Substitutions in a minibinder against an Actinomycetes helix-turn-helix domain-containing protein

Target sequence: MSDDPTIGFLKADVARFCGGLDELAPAIRLRLVVQLRAALEEVTDAALDEGMAAAKAEGWGLRQIGGQVGLSHEKVRYRLAQRAGGDELAGESS

Starting binder sequence: SEEEEEEESEEERERREEEEYEIAQAIITLTLDAYLVIISGGGRGEGMRVEIEKLKKLLERLREAAEKSGSSFFRNQIERLEDLIKYLEAAA

Folding the sequences together gives this model.
Amino acid sequence: MSDDPTIGFLKADVARFCGGLDELAPAIRLRLVVQLRAALEEVTDAALDEGMAAAKAEGWGLRQIGGQVGLSHEKVRYRLAQRAGGDELAGESS
Amino acid sequence: SEEEEEEESEEERERREEEEYEIAQAIITLTLDAYLVIISGGGRGEGMRVEIEKLKKLLERLREAAEKSGSSFFRNQIERLEDLIKYLEAAA
């Protein structure tokens, strides 16, 4: 199975960033690696949630979405509910 | 003659490391913002242009830091970010 060219570019770009970290003090390097991992997770989770919401808008069922993304339908439902409630949480205490 | 290769004081080293860390955090933030645009099926339109402009401003900041610091970290990031910007411009 071959990689998507876009994914290949992103992977290489991350590798170059990490390679540059070797020139930093070990404590700084470790802090940045931890931070980078969290940031990558956040970005990919945001893209995943957006894709799941788009699939739901196209009429996909929650189990169908879950099968595609490797999550239980309960987890898909929870994440979609959290995404929909995000704007309301800004004023939720009402 | 060789004092430029002399050791930093501990205080100077700590300040350089702190500055490198703060700039690296900015680099991470803007890089991942660009990734999100790419991953979200974009690569065209105003979202991509906004991210390109942000990266170009960061690049100017990095060039200034590289002149001041002499750190190879800044120069390495300049090269990487130039390639990222080229990638984004080719996709736009």

None of these binders was made or assayed; every structure and binding effect is a computed prediction.

The first candidate, Tyr35Leu in the binder's first helix, was predicted to bind far worse than the starting design, its parent. The tyrosine had packed against target Leu10, Asp13, Val14 and Leu40 and formed a hydrogen bond to Asp13. With leucine, no reliable complex was obtained. A shorter side chain without a hydroxyl probably could not serve this partly hydrophobic, partly charged site.

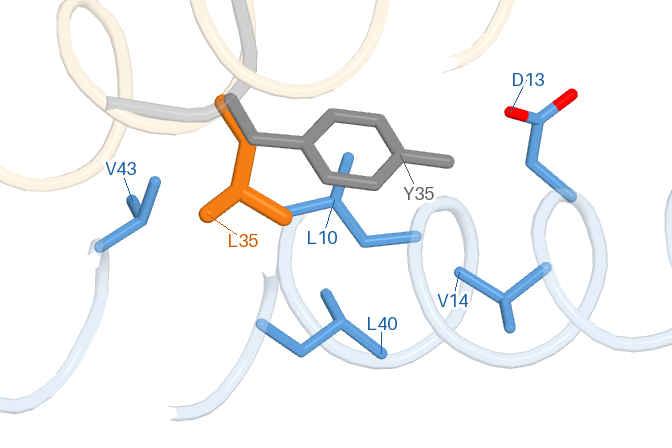
Tyr35Leu beside target Leu10, Asp13, Val14, Leu40 and Val43, with the old side chain in gray, the new one in orange and target residues in blue. In every panel, a dashed line is a polar contact in that particular model; the text follows the consensus of the predictions, so the two can differ.

Ile38Tyr, in the same helix, reduced predicted binding. The isoleucine had only grazed target Thr6 and Leu10, whereas the tyrosine packed against Thr6 and hydrogen-bonded to it. However, binder Tyr35 lost its contact with target Leu40, so the new bond may have come at the expense of neighboring packing.

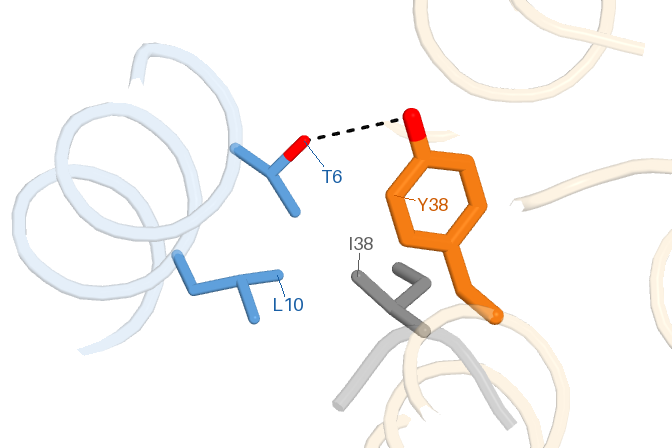
Ile38Tyr with target Thr6 and Leu10.

Ile78Ala, in the binder's third helix, was predicted to be harmless. Neither side chain made steady contact with the target, which plausibly explained the indifference. With no gain, the substitution was not kept.

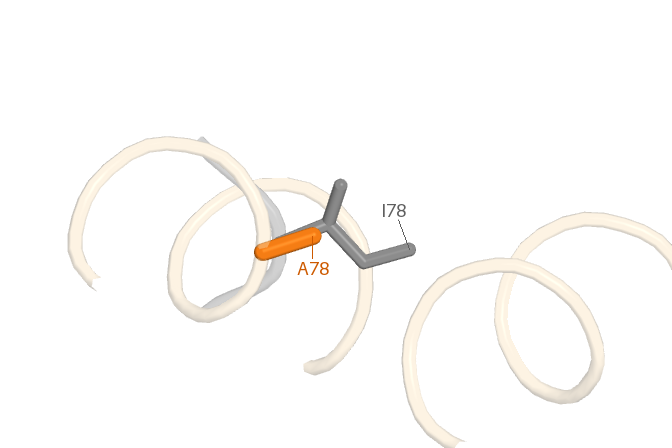
Ile78Ala, with no target residue near enough to draw.

Arg80Trp, also in the third helix, was expected to hurt binding severely. The arginine had lain against target Asp13, Arg16 and Phe17, forming a salt bridge with Asp13. The tryptophan candidate could not be placed on the target with confidence. Losing the charge pair while adding a bulky, rigid ring was a likely cause.

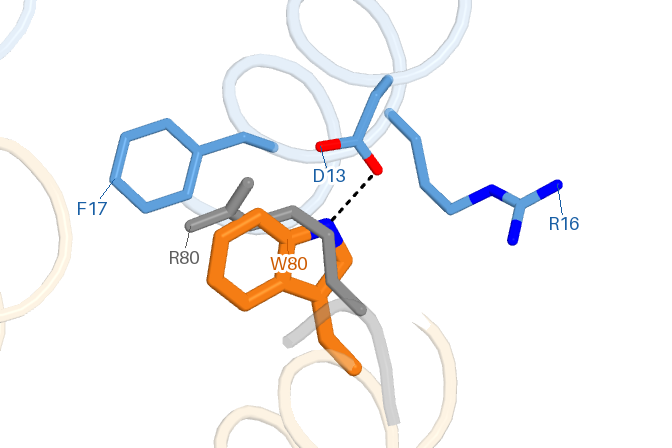
Arg80Trp with target Asp13, Arg16 and Phe17.

Tyr35Val was far inferior to the parent by the score. Like leucine, valine gave no dependable binding pose. It presumably lacked both the reach to cover target Leu10, Val14 and Leu40 and a polar group for Asp13.

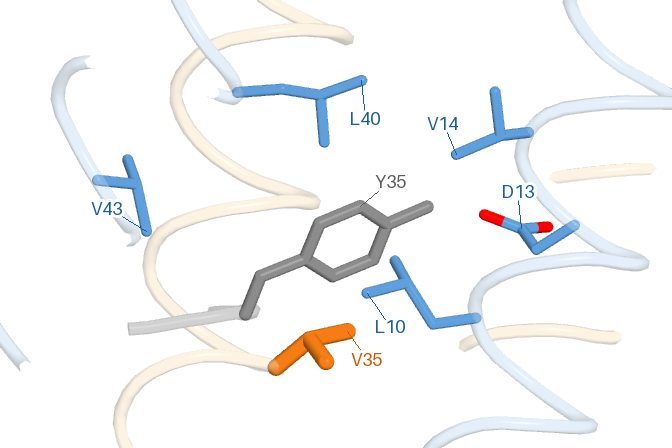
Tyr35Val with target Leu10, Asp13, Val14, Leu40 and Val43.

With Asn76Asp in the third helix, predicted binding was essentially unchanged. The asparagine's hydrogen bond to target Glu23 disappeared, as did one from the backbone of binder Phe73, and the aspartate merely brushed target Gly20. These bonds apparently contributed little, as is common where water can replace a partner. The parent was retained.

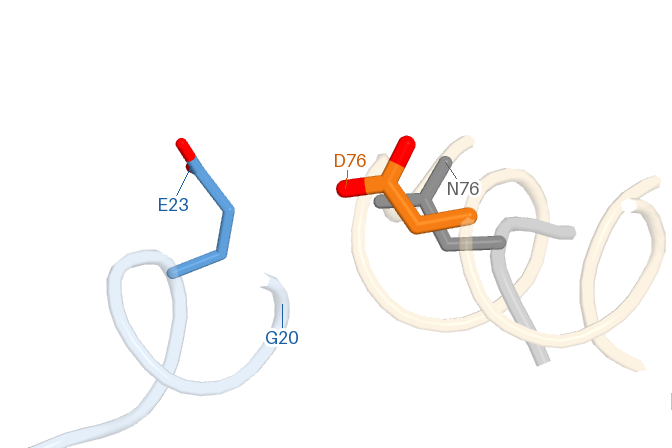
Asn76Asp with target Gly20 and Glu23.

The charge reversal Asp83Lys, further along that helix, was also predicted to be harmless. A salt bridge with target Arg16 gave way to packing against it, with like charges close together. Binder Gln77 gained a hydrogen bond to the backbone of target Phe17, while binder Phe73 and Asn76 lost theirs to Glu23. Either the changes balanced or the salt bridge mattered little. Asp83 stayed.

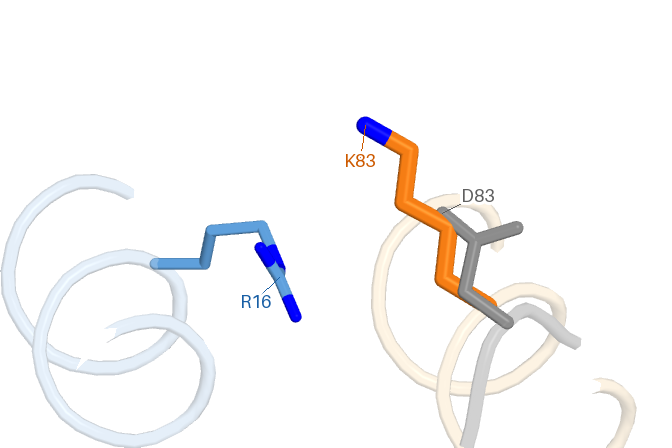
Asp83Lys with target Arg16.

Leu32Ile, in the first helix, left predicted binding about the same and was not adopted. Both isomers packed against target Ala39, Leu40 and Val43, suggesting that this hydrophobic patch accepted either shape. Binder Asn76 again lost its bond to target Glu23 without evident cost.

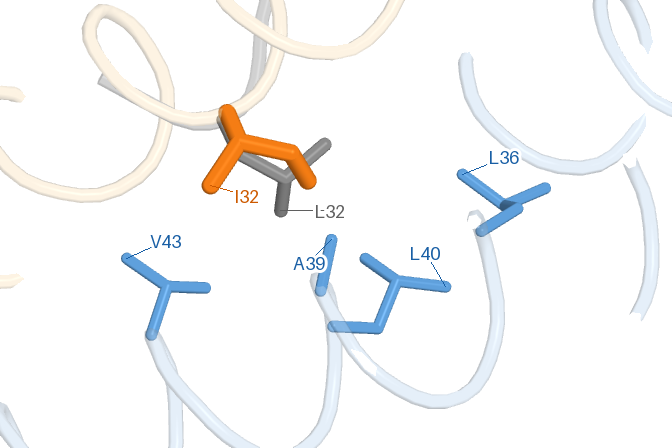
Leu32Ile with target Leu36, Ala39, Leu40 and Val43.

Ser72Arg, in the third helix, improved predicted binding. The serine had hydrogen-bonded to target Glu23, whereas the arginine packed against that glutamate and formed a salt bridge with it. A long, positive side chain seemed to suit this acidic residue, even though binder Phe73 and Asn76 gave up their hydrogen bonds to it. This candidate became the parent.

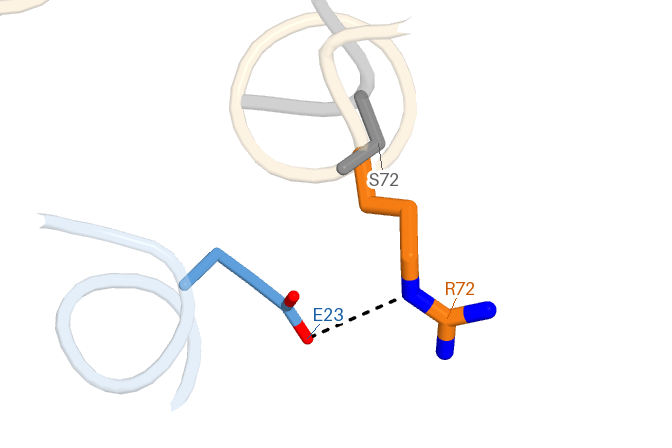
Ser72Arg with target Glu23.

Arg80Phe was predicted to bind worse than the new parent. The ring still packed against target Asp13, Arg16 and Phe17, but the salt bridge was gone. In addition, binder Tyr35 lost contact with target Leu40, and binder Ile39 with target Leu10 and Ala47. Together with the tryptophan result, this suggested that aromatic packing could not replace the charge pair.

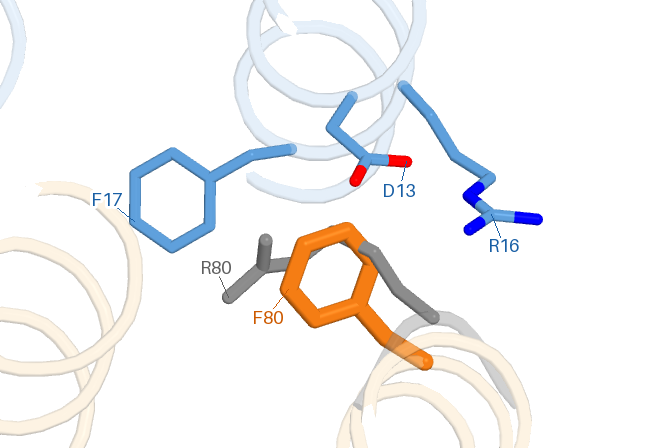
Arg80Phe with target Asp13, Arg16 and Phe17.

Tyr35Ile sharply reduced predicted binding. Of the tyrosine's target partners, isoleucine kept only Leu10, losing Val14, Leu40 and the hydrogen bond to Asp13. Binder Ile39 also slipped away from Leu10. As with leucine and valine, hydrophobicity alone appeared insufficient here.

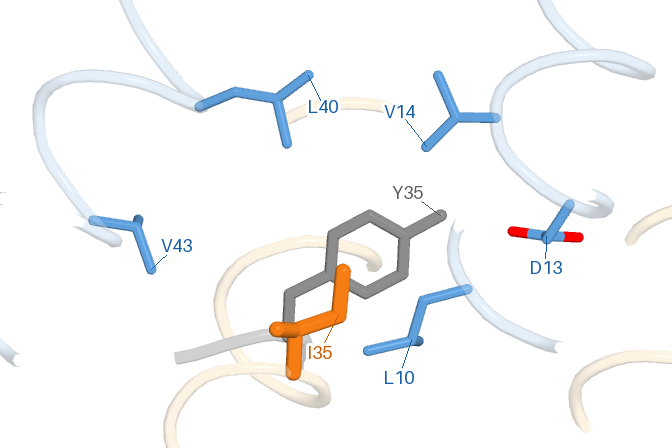
Tyr35Ile with target Leu10, Asp13, Val14, Leu40 and Val43.

Gln77Ile, in the third helix, was predicted to be very harmful. The glutamine had rested against target Phe17, and with isoleucine no convincing complex emerged. That contact alone did not explain so large an effect, although a side chain branched close to the backbone may have fitted poorly where a flexible one had lain.

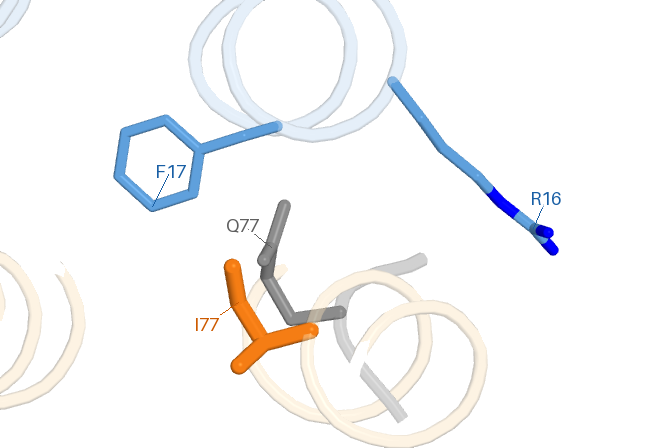
Gln77Ile with target Arg16 and Phe17.

Leu32Val was superior to the parent by the score. Valine packed against the same target residues as leucine, namely Ala39, Leu40 and Val43, so the contacts did not account for the gain. Since the similarly branched isoleucine had been neutral in the earlier parent, valine's smaller size may have allowed a more comfortable fit. This candidate, which also carried Arg72, became the parent.

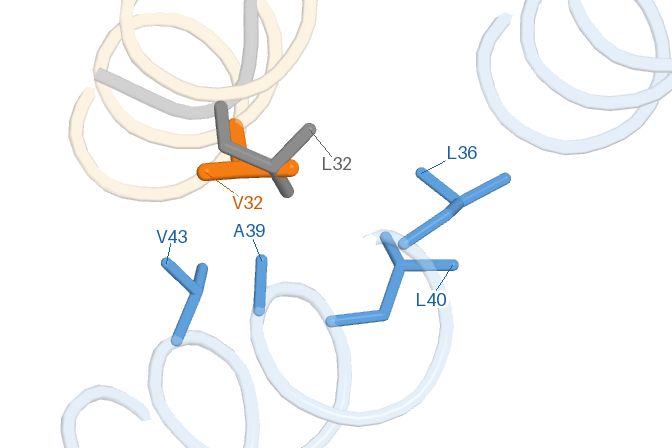
Leu32Val with target Leu36, Ala39, Leu40 and Val43.

Arg80Phe, now made in the Val32 parent, was again expected to hurt binding. The phenylalanine kept the arginine's packing partners and made a backbone hydrogen bond with target Arg16, while binder Asn76 gained contact with target Gly20. However, binder Ile28 lost contact with target Leu32, binder Phe73 with target Gly20, and binder Tyr87 its hydrogen bond to target Thr6. The loss common to both phenylalanine candidates was the salt bridge to Asp13, making it the likeliest cause.

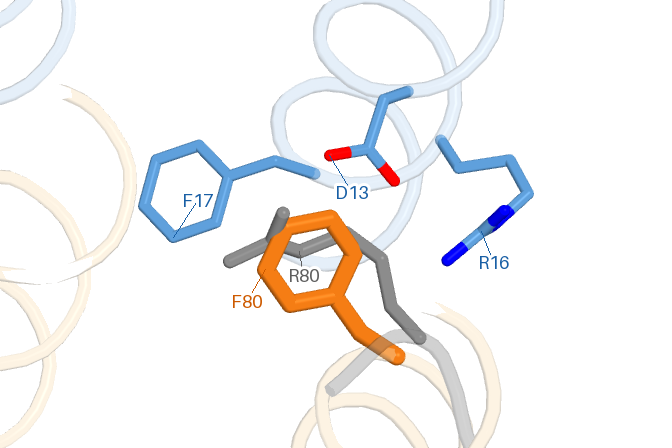
Arg80Phe in the Val32 parent, with target Asp13, Arg16 and Phe17.

Glu2Ser, in a loop at the binder's amino terminus, left predicted binding unchanged. Neither residue engaged the target steadily, so removing the charge probably made little difference to the interface. Glu2 was kept.

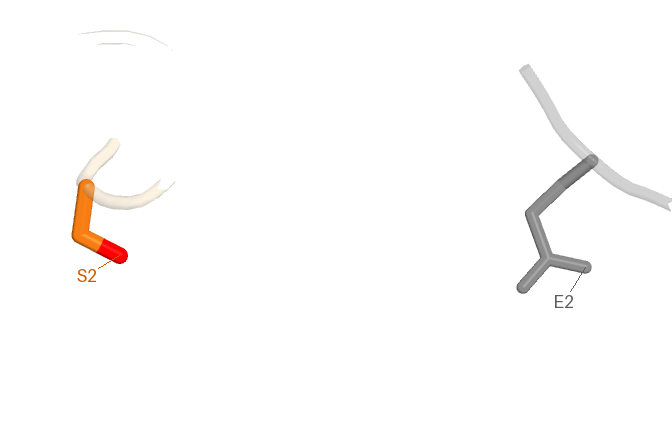
Glu2Ser, with the old binder overlaid on the new pose and no target residue near enough to draw.

The Tyr35Arg candidate was predicted to bind far worse and yielded no trustworthy pose. Arginine could in principle pair with target Asp13, but it would bring a charge among Leu10, Val14 and Leu40. Taken together, the substitutions here suggested that the site needed tyrosine's combination of a broad ring and a hydrogen-bonding tip.

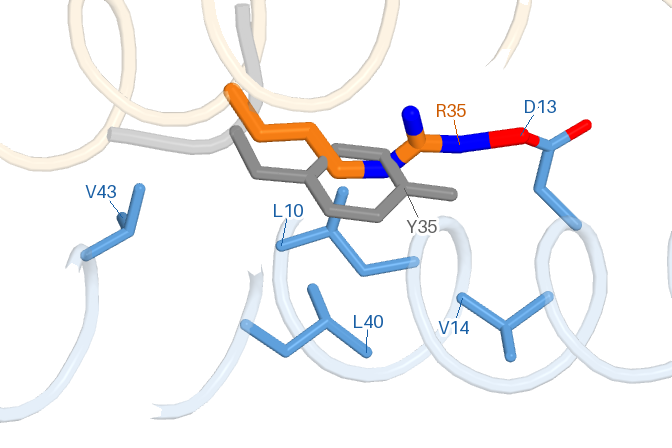
Tyr35Arg with target Leu10, Asp13, Val14, Leu40 and Val43.

The best design therefore carried Ser72Arg and Leu32Val. It was predicted to bind far better than the starting design, with a confidently modelled interface.

Final binder sequence: SEEEEEEESEEERERREEEEYEIAQAIITLTVDAYLVIISGGGRGEGMRVEIEKLKKLLERLREAAEKSGSRFFRNQIERLEDLIKYLEAAA

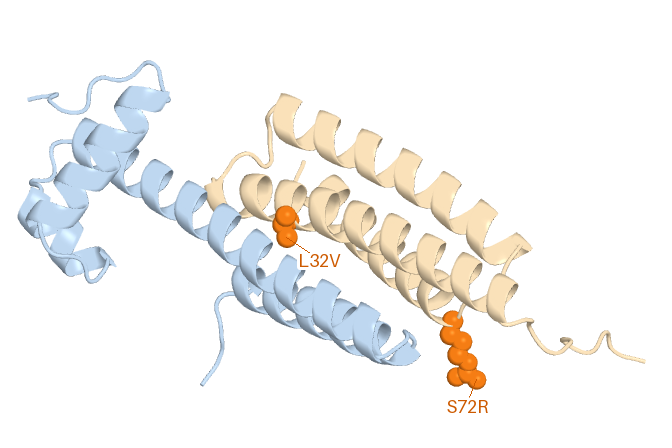
The final complex, with the target in pale blue, the binder in pale orange and the substituted side chains as orange spheres.

Against this target, the predictions favored a binder that met Asp13 with both a tyrosine at position 35, packed against target Leu10, Val14 and Leu40, and a salt-bridging arginine at position 80. They also favored glutamine at 77 against target Phe17, a small hydrophobic valine at 32 against target Ala39, Leu40 and Val43, and arginine at 72 beside target Glu23, although the final model showed only packing for that pair. Binder Tyr21, Ile28, Leu36, Ile39 and Phe73 supplied further packing but were never varied, while positions 2, 76, 78 and 83 tolerated the substitutions tried. The changes to avoid, according to the predictions, were aliphatic residues or arginine at 35, aromatic rings at 80, isoleucine at 77 and tyrosine at 38.